Student: Which surface of the target does this binder cover?

Tutor: A mostly helical patch on an acid phosphatase from Strongyloididae, where hydrophobic side chains mix with polar groups beside a short loop. Every structure here, and every gain, loss or neutral effect, is computed rather than measured.

Student: Here is the target: MIKLFILLFIYLSPFTNGQDTLVGVQALWRHGDRPPEVIFDYDPHKNDWPVPLGELSPRGMRQHYDLGKRLFERYAIQHKFINPNYTVSEIHVRSTSVNRALASAYSNLAGMFSKSSNTYPNDGGDWPKNWTPIPVHTEKQSTDYLLNSNYECPRLQQLSTERLNTKQFLLFEESLSNLFKYLTLNSGVNVTGYKVLKKLYGTIHLEKTYYNYSQPSWLTSDIFYQMETVVNTSINYSYGCAGFGLPEDTELISLKQGHLVWKMIDNMKQMKDNKNIEKYIAYSAHDTTLMAFANVLGAKVSIMGKGLIDYAATFLLELWKTSSGEYYLELLYANNAYGEFKPVTYLINGCKNKVQCSIEDFEEGTKKYLLHHPENYCAAK

And the starting 63-residue minibinder, our first baseline: MTNEEILERLEKQVDAIMKGEDDDDDLFDMDPEELIEFLDLALQNLALGELVDEMEAERRERR

Folding the sequences together gives this model.
Amino acid sequence: MIKLFILLFIYLSPFTNGQDTLVGVQALWRHGDRPPEVIFDYDPHKNDWPVPLGELSPRGMRQHYDLGKRLFERYAIQHKFINPNYTVSEIHVRSTSVNRALASAYSNLAGMFSKSSNTYPNDGGDWPKNWTPIPVHTEKQSTDYLLNSNYECPRLQQLSTERLNTKQFLLFEESLSNLFKYLTLNSGVNVTGYKVLKKLYGTIHLEKTYYNYSQPSWLTSDIFYQMETVVNTSINYSYGCAGFGLPEDTELISLKQGHLVWKMIDNMKQMKDNKNIEKYIAYSAHDTTLMAFANVLGAKVSIMGKGLIDYAATFLLELWKTSSGEYYLELLYANNAYGEFKPVTYLINGCKNKVQCSIEDFEEGTKKYLLHHPENYCAAK
Amino acid sequence: MTNEEILERLEKQVDAIMKGEDDDDDLFDMDPEELIEFLDLALQNLALGELVDEMEAERRERR
């Protein structure tokens, strides 16, 4: 009798989080699909792009529109957290000043509030169907400490350059000299090292994977695999992660994206304390931003894998409150506009082996990287 | 170092790891999975050398 009731209670009492309240959301996404930023001289597809190089494509606009509709479904419909009609006090959107990031934010918000009513003119005049203009805030690239992982900072530039000039990395590049020559001869671009190879790989990967363009005969599956392996081996090291037998560069990781994580923690504290802050904050940025952010969390490889990330990849940092008044966070990651939002909280520093990750756990786990005023640490040494 | 010298030292280091030995003359203090990946790249780079030399020679002849 008692054992049966205890067993039934255990199997029938699983979901106490149904009483939990969503308190705040911070979204961080990569811009949508774009043509390459760099073309190579012998590329048969160099003139096949639907928009100017580096600008958000119609596919990229669609990706973010569709992602925005999914964010509406999650936060307006499923969780009833935000008003289905755009409400200025609930929503703050911050983008880099790069056109494709701004255009992605506008496309996302158009999707997210595509069903908003009474938030645009209804005076009988012409208007884009169901479009609500929503402010997107930005900062110039040189001082965008929040979203530009390569802002103007002599110390940041010094550390980034020194990382790629270590004896160990230079020996690695020297071991690839024939690959670099092969790529130079066939692409018409002077492939002098990892940095140029990475740009070439980015263009080829885009052509092959997203546009399904035919590949020239010199670009065999073996060559593509070698280029991909070089990028996967090098990218996280170049951001300051341990690699090539060298320890992490904590200062480099901190300077690249420590300020964003500091700001997200500060925002959660304000959301917890019910201060005058928007409930939903979106950050429209780049692959460099998201990868550097994941490095501050100590979890880039475990969340994203070794290599580059996809267009419209998205983090959702959610602040929740239990019925007993305790606050915890969840971090979700989708690898693109259509990918599942998977819980990744258990992978990040300060949250491993925790049933619930508090703001304090998260702050302690990221503490060595956090920067309130990164501009104060920019003097070259 | 030459590509051949780098490859020889990488092969020696990987072989020592596979036998459970520790070699003082490690070129890289990397974890074994990363080191094997590096060795694979170095082998493929060496294999490209003859092709690259032929391609460069052929282009000089046309000019």

The first step changes the binder with T2→L, I6→V and L27→Y. Is predicted binding preserved, improved or reduced?

Tutor: Reduced. Near the binder's N-terminus, L2 gains packing against target L171 and E174, but M1 loses L171. In helix 1, I6 rests on target L171, E174 and S175, whereas the shorter V6 only grazes S175. Loop residue 27 loses its faint touch on L171. Thinner packing may be the cost, though no change is isolated.

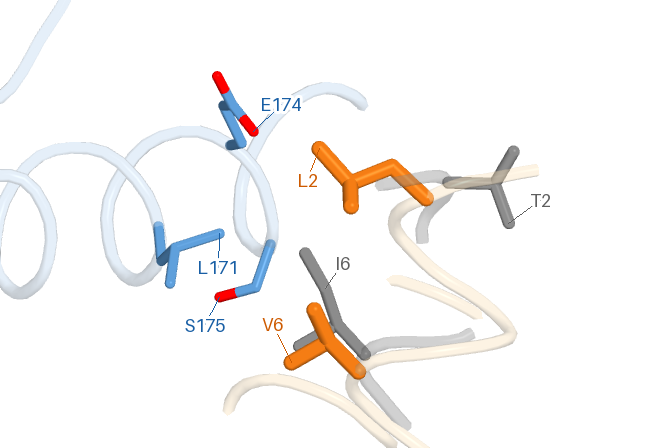
Binder changes I6→V and T2→L near target L171, E174 and S175, with old side chains gray, new ones orange and target residues blue. These views use one predicted model apiece and draw its polar contacts as dashes; the description keeps to bonds found in a majority of the models.

Student: Does E37→Y strengthen or weaken the modelled complex?

Tutor: It does neither, so the baseline stays. In binder helix 2, E37 packs against target T229, hydrogen-bonds to T233 and forms a salt bridge with K306. Tyrosine keeps only the packing. Binder E33 picks up the bridge to K306, which may compensate.

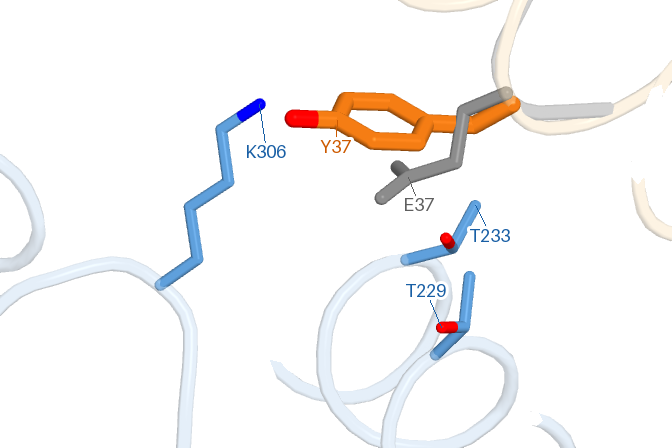
Binder E37→Y beside target T229, T233 and K306.

Student: Would swapping the baseline for the F38→M variant improve predicted binding?

Tutor: No, it's a lateral move, and we keep F38. That helix 2 ring lies against target F172 and S175. Methionine holds F172 and trades S175 for F244, suggesting that a flexible hydrophobic side chain can stand in for the ring.

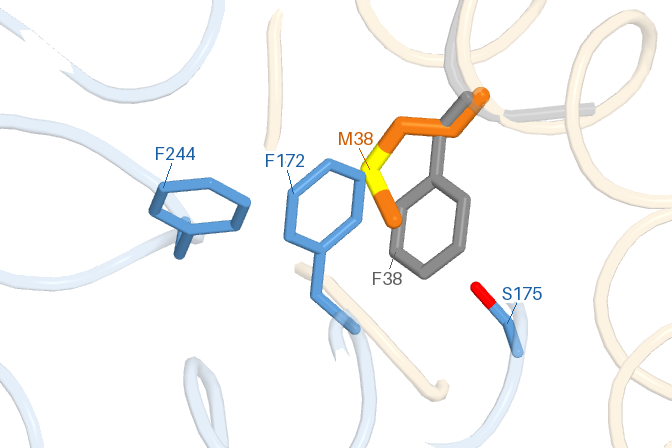
Binder F38→M with target F172, S175 and F244.

Student: Quick check on T2→A, F28→R and L41→K together: predicted gain, loss or wash?

Tutor: A large loss, with no reliable placement of the binder and so no new contacts to read. In the baseline, loop residues T2 and F28 brush target E174 and pack against Q168, respectively. L41, in helix 2, nestles among target F172, L176, Q226, T229 and V230. Burying a charge in that largely hydrophobic pocket is a plausible cause, but the other changes could contribute.

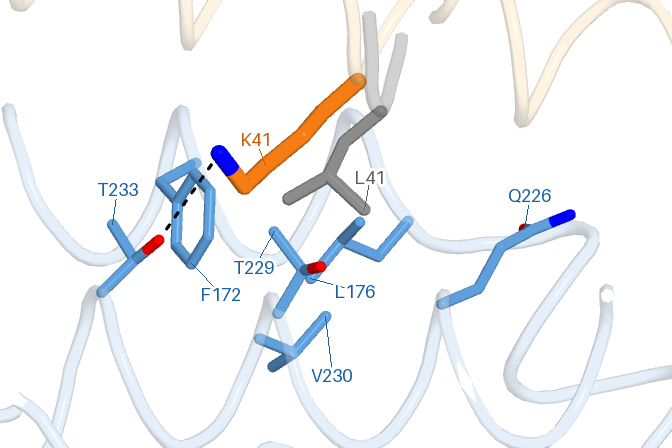
Binder L41→K amid target F172, L176, Q226, T229, V230 and T233.

Student: Is the L46→Y variant expected to outperform the baseline?

Tutor: Yes, and it becomes the new baseline. Leucine and tyrosine at this helix 2 position both barely reach target N178. Binder N3 gains packing against target S175, but the contacts don't really explain the improvement.

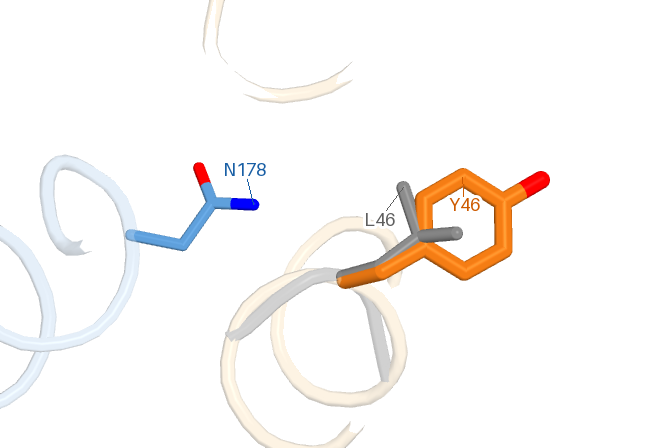
Binder L46→Y near target N178.

Student: Is predicted binding impaired by D40→R?

Tutor: No, it's preserved, and the baseline keeps D40. This helix 2 aspartate skims target Y225, while arginine finds no lasting partner. Elsewhere, binder E34 gains target G243 and F244, and V52 gains N178, while N3 loses S175 and Q44 loses its hydrogen bond to Q226. Reversing the charge seems tolerable at this peripheral site.

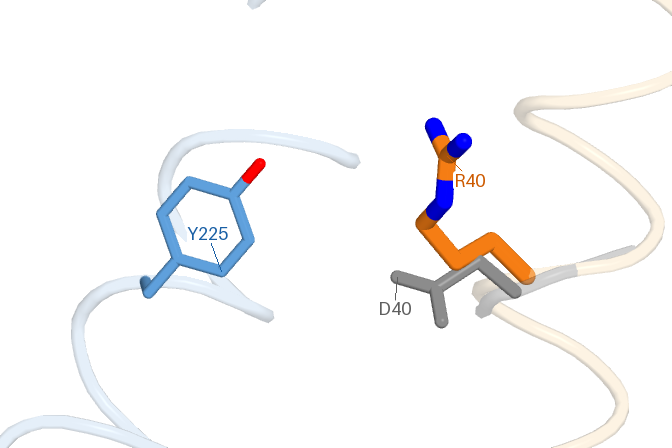
Binder D40→R near target Y225.

Student: With R59→K, is modelled binding preserved, improved or reduced?

Tutor: Preserved, so R59 stays. Near the end of helix 2, it packs against target L185 and hydrogen-bonds to that residue's backbone. Lysine hardly touches L185, which suggests those interactions contribute little.

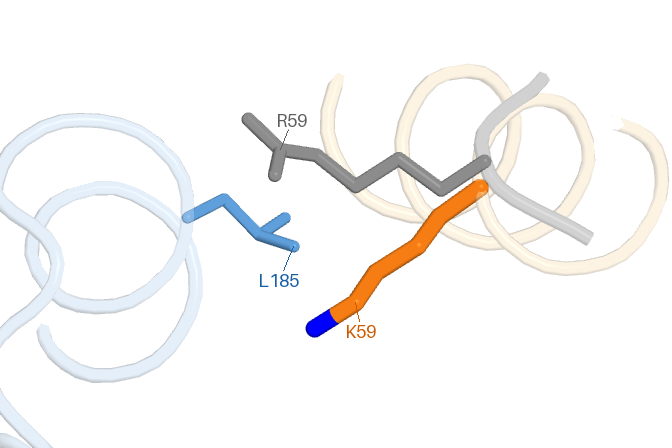
Binder R59→K beside target L185.

Student: Does D29→N strengthen or weaken the predicted complex?

Tutor: Neither, and it isn't adopted. Charged or neutral, this binder loop residue only brushes target G245. Binder L27 gains target K167 and E34 gains G243 and F244, while N3 loses S175 and E56 loses L185. The negative charge appears dispensable.

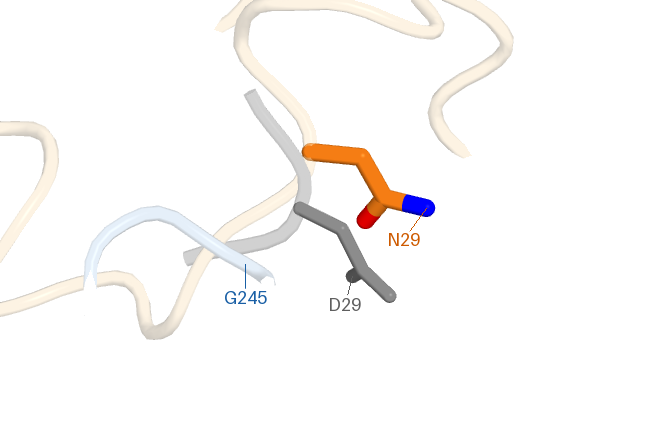
Binder D29→N near target G245.

Student: Would taking F28→W, F38→K and R59→L together improve predicted binding?

Tutor: No, it's a major setback, and the complex has no dependable modelled arrangement. In the baseline, binder F28 rests on target L171, F38 on F172 and S175, and R59 on L185. Since methionine is tolerated at 38, I suspect a charged lysine suits that hydrophobic neighbourhood poorly, but this step cannot separate the three.

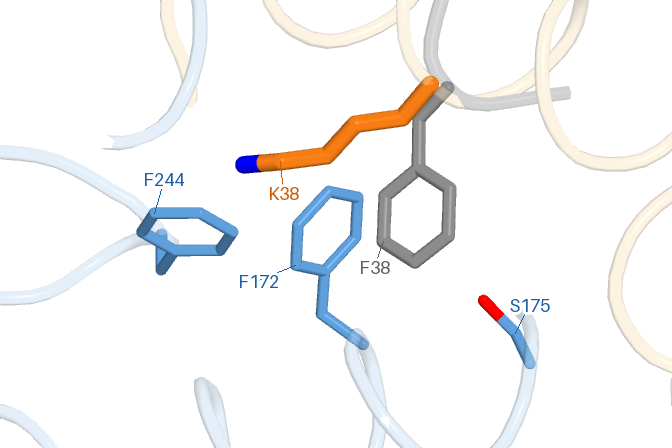
Binder F38→K with target F172, S175 and F244.

Student: What about D29→R, E37→V and L51→Q: predicted gain, loss or wash?

Tutor: A gain, and all three join Y46 in the baseline. R29 lightly touches target F244 as well as G245. V37 gives up the salt bridge to K306 and just grazes T229 and T233. Q51, in helix 2, packs against target Y182 as leucine does.

Binder E34 gains packing against target G243 and a hydrogen bond to the F244 backbone, V52 gains N178, and N3 loses S175. Those shifts also appear in neutral steps, so the cause is unclear and no single change earns the credit.

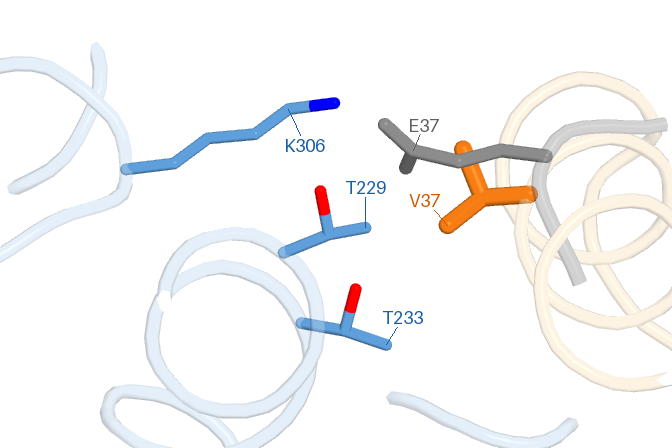
Binder E37→V beside target T229, T233 and K306.

Student: Is it fair to say the Q44→A variant beats the baseline in predicted binding?

Tutor: No, it's on par, and Q44 remains. This helix 2 glutamine both packs against and hydrogen-bonds to target Q226. Alanine retains just the packing, so the bond seems optional, perhaps because water can replace it.

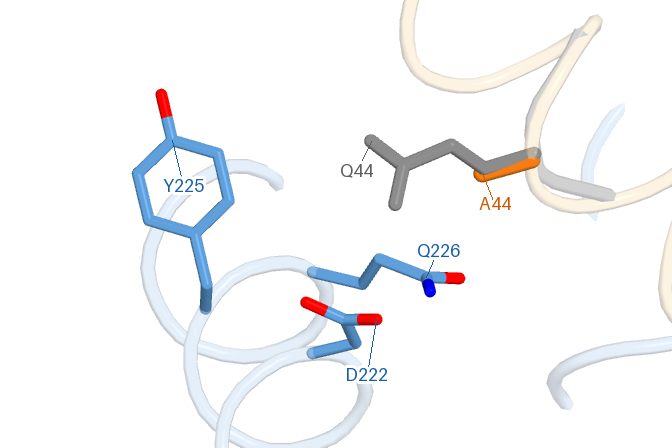
Binder Q44→A with target D222, Y225 and Q226.

Student: Does N45→Y impair predicted binding?

Tutor: Yes, severely. From the middle of helix 2, N45 hydrogen-bonds to the backbone of target S175, S177, N178 and L179, and packs against S175, L176 and N178. Tyrosine retains only the packing on N178 and a bond to it from the binder's own backbone. Binder L41 gains target L176, but N3 loses its bond to S177, and I6 and F38 both lose S175. A small amide can donate and accept hydrogen bonds in tight quarters, whereas the bulky ring probably breaks that network and displaces its neighbours.

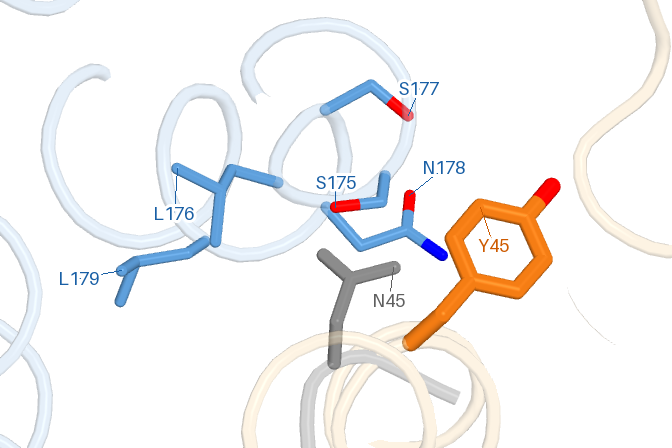
Binder N45→Y with target S175, L176, S177, N178 and L179.

Student: After A16→I, D40→R and R60→L, is predicted binding preserved, improved or reduced?

Tutor: Sharply reduced. Binder position 16 in helix 1 and position 60 in helix 2 have no stable target contact before or after, and R40 merely skims target Y225. Binder F38 loses S175, and Q44 loses its bond to Q226. These contacts hardly explain so large a drop. D40→R alone is neutral on an earlier baseline, so the other changes, or the combination, may disturb the binder's fold.

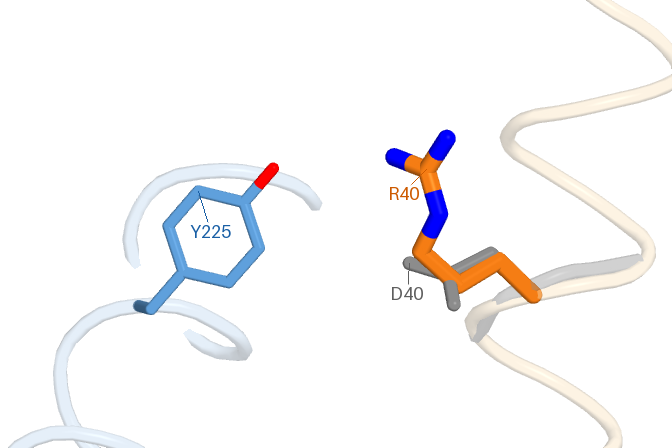
Binder D40→R near target Y225.

Student: Which design comes out best overall?

Tutor: The one carrying D29→R, E37→V, L46→Y and L51→Q. It is predicted to bind far better than the start, with a confidently modelled interface.

Its sequence is: MTNEEILERLEKQVDAIMKGEDDDDDLFRMDPEELIVFLDLALQNYALGEQVDEMEAERRERR

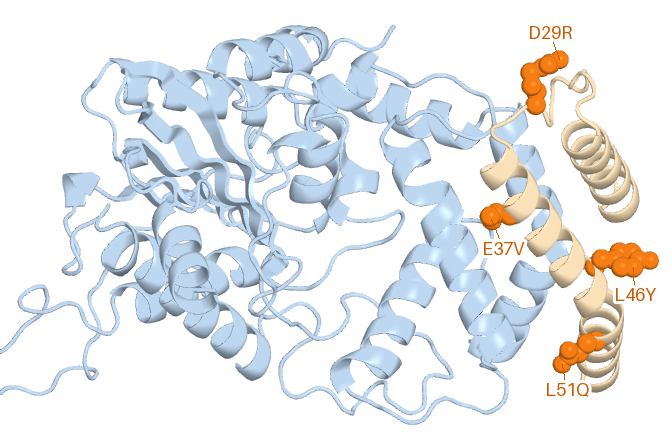
The whole final complex, with the target pale blue, the binder pale orange and side chains that differ from the start as orange spheres.

Student: So what does this target want from a binder?

Tutor: The predictions favor an interface carried by helix 2, with asparagine at 45 bonding to the target backbone between S175 and L179. They favor hydrophobic side chains beside it: leucine at 41 against target F172 and V230, and phenylalanine or methionine at 38. Binder L48, V52 and M55 extend the packing over target L179, Y182 and L185, while N3 and I6 meet target S177 and S175, though none of these is tested alone.

Tyrosine is favored at 46 for unclear reasons, and the polar contacts of binder 37, 44 and 59 look negotiable. The clearest thing to avoid is a bulky ring at 45. On evidence from combined changes only, also be wary of lysine at 38 or 41, trimming I6, and assuming that positions away from the interface are free to vary.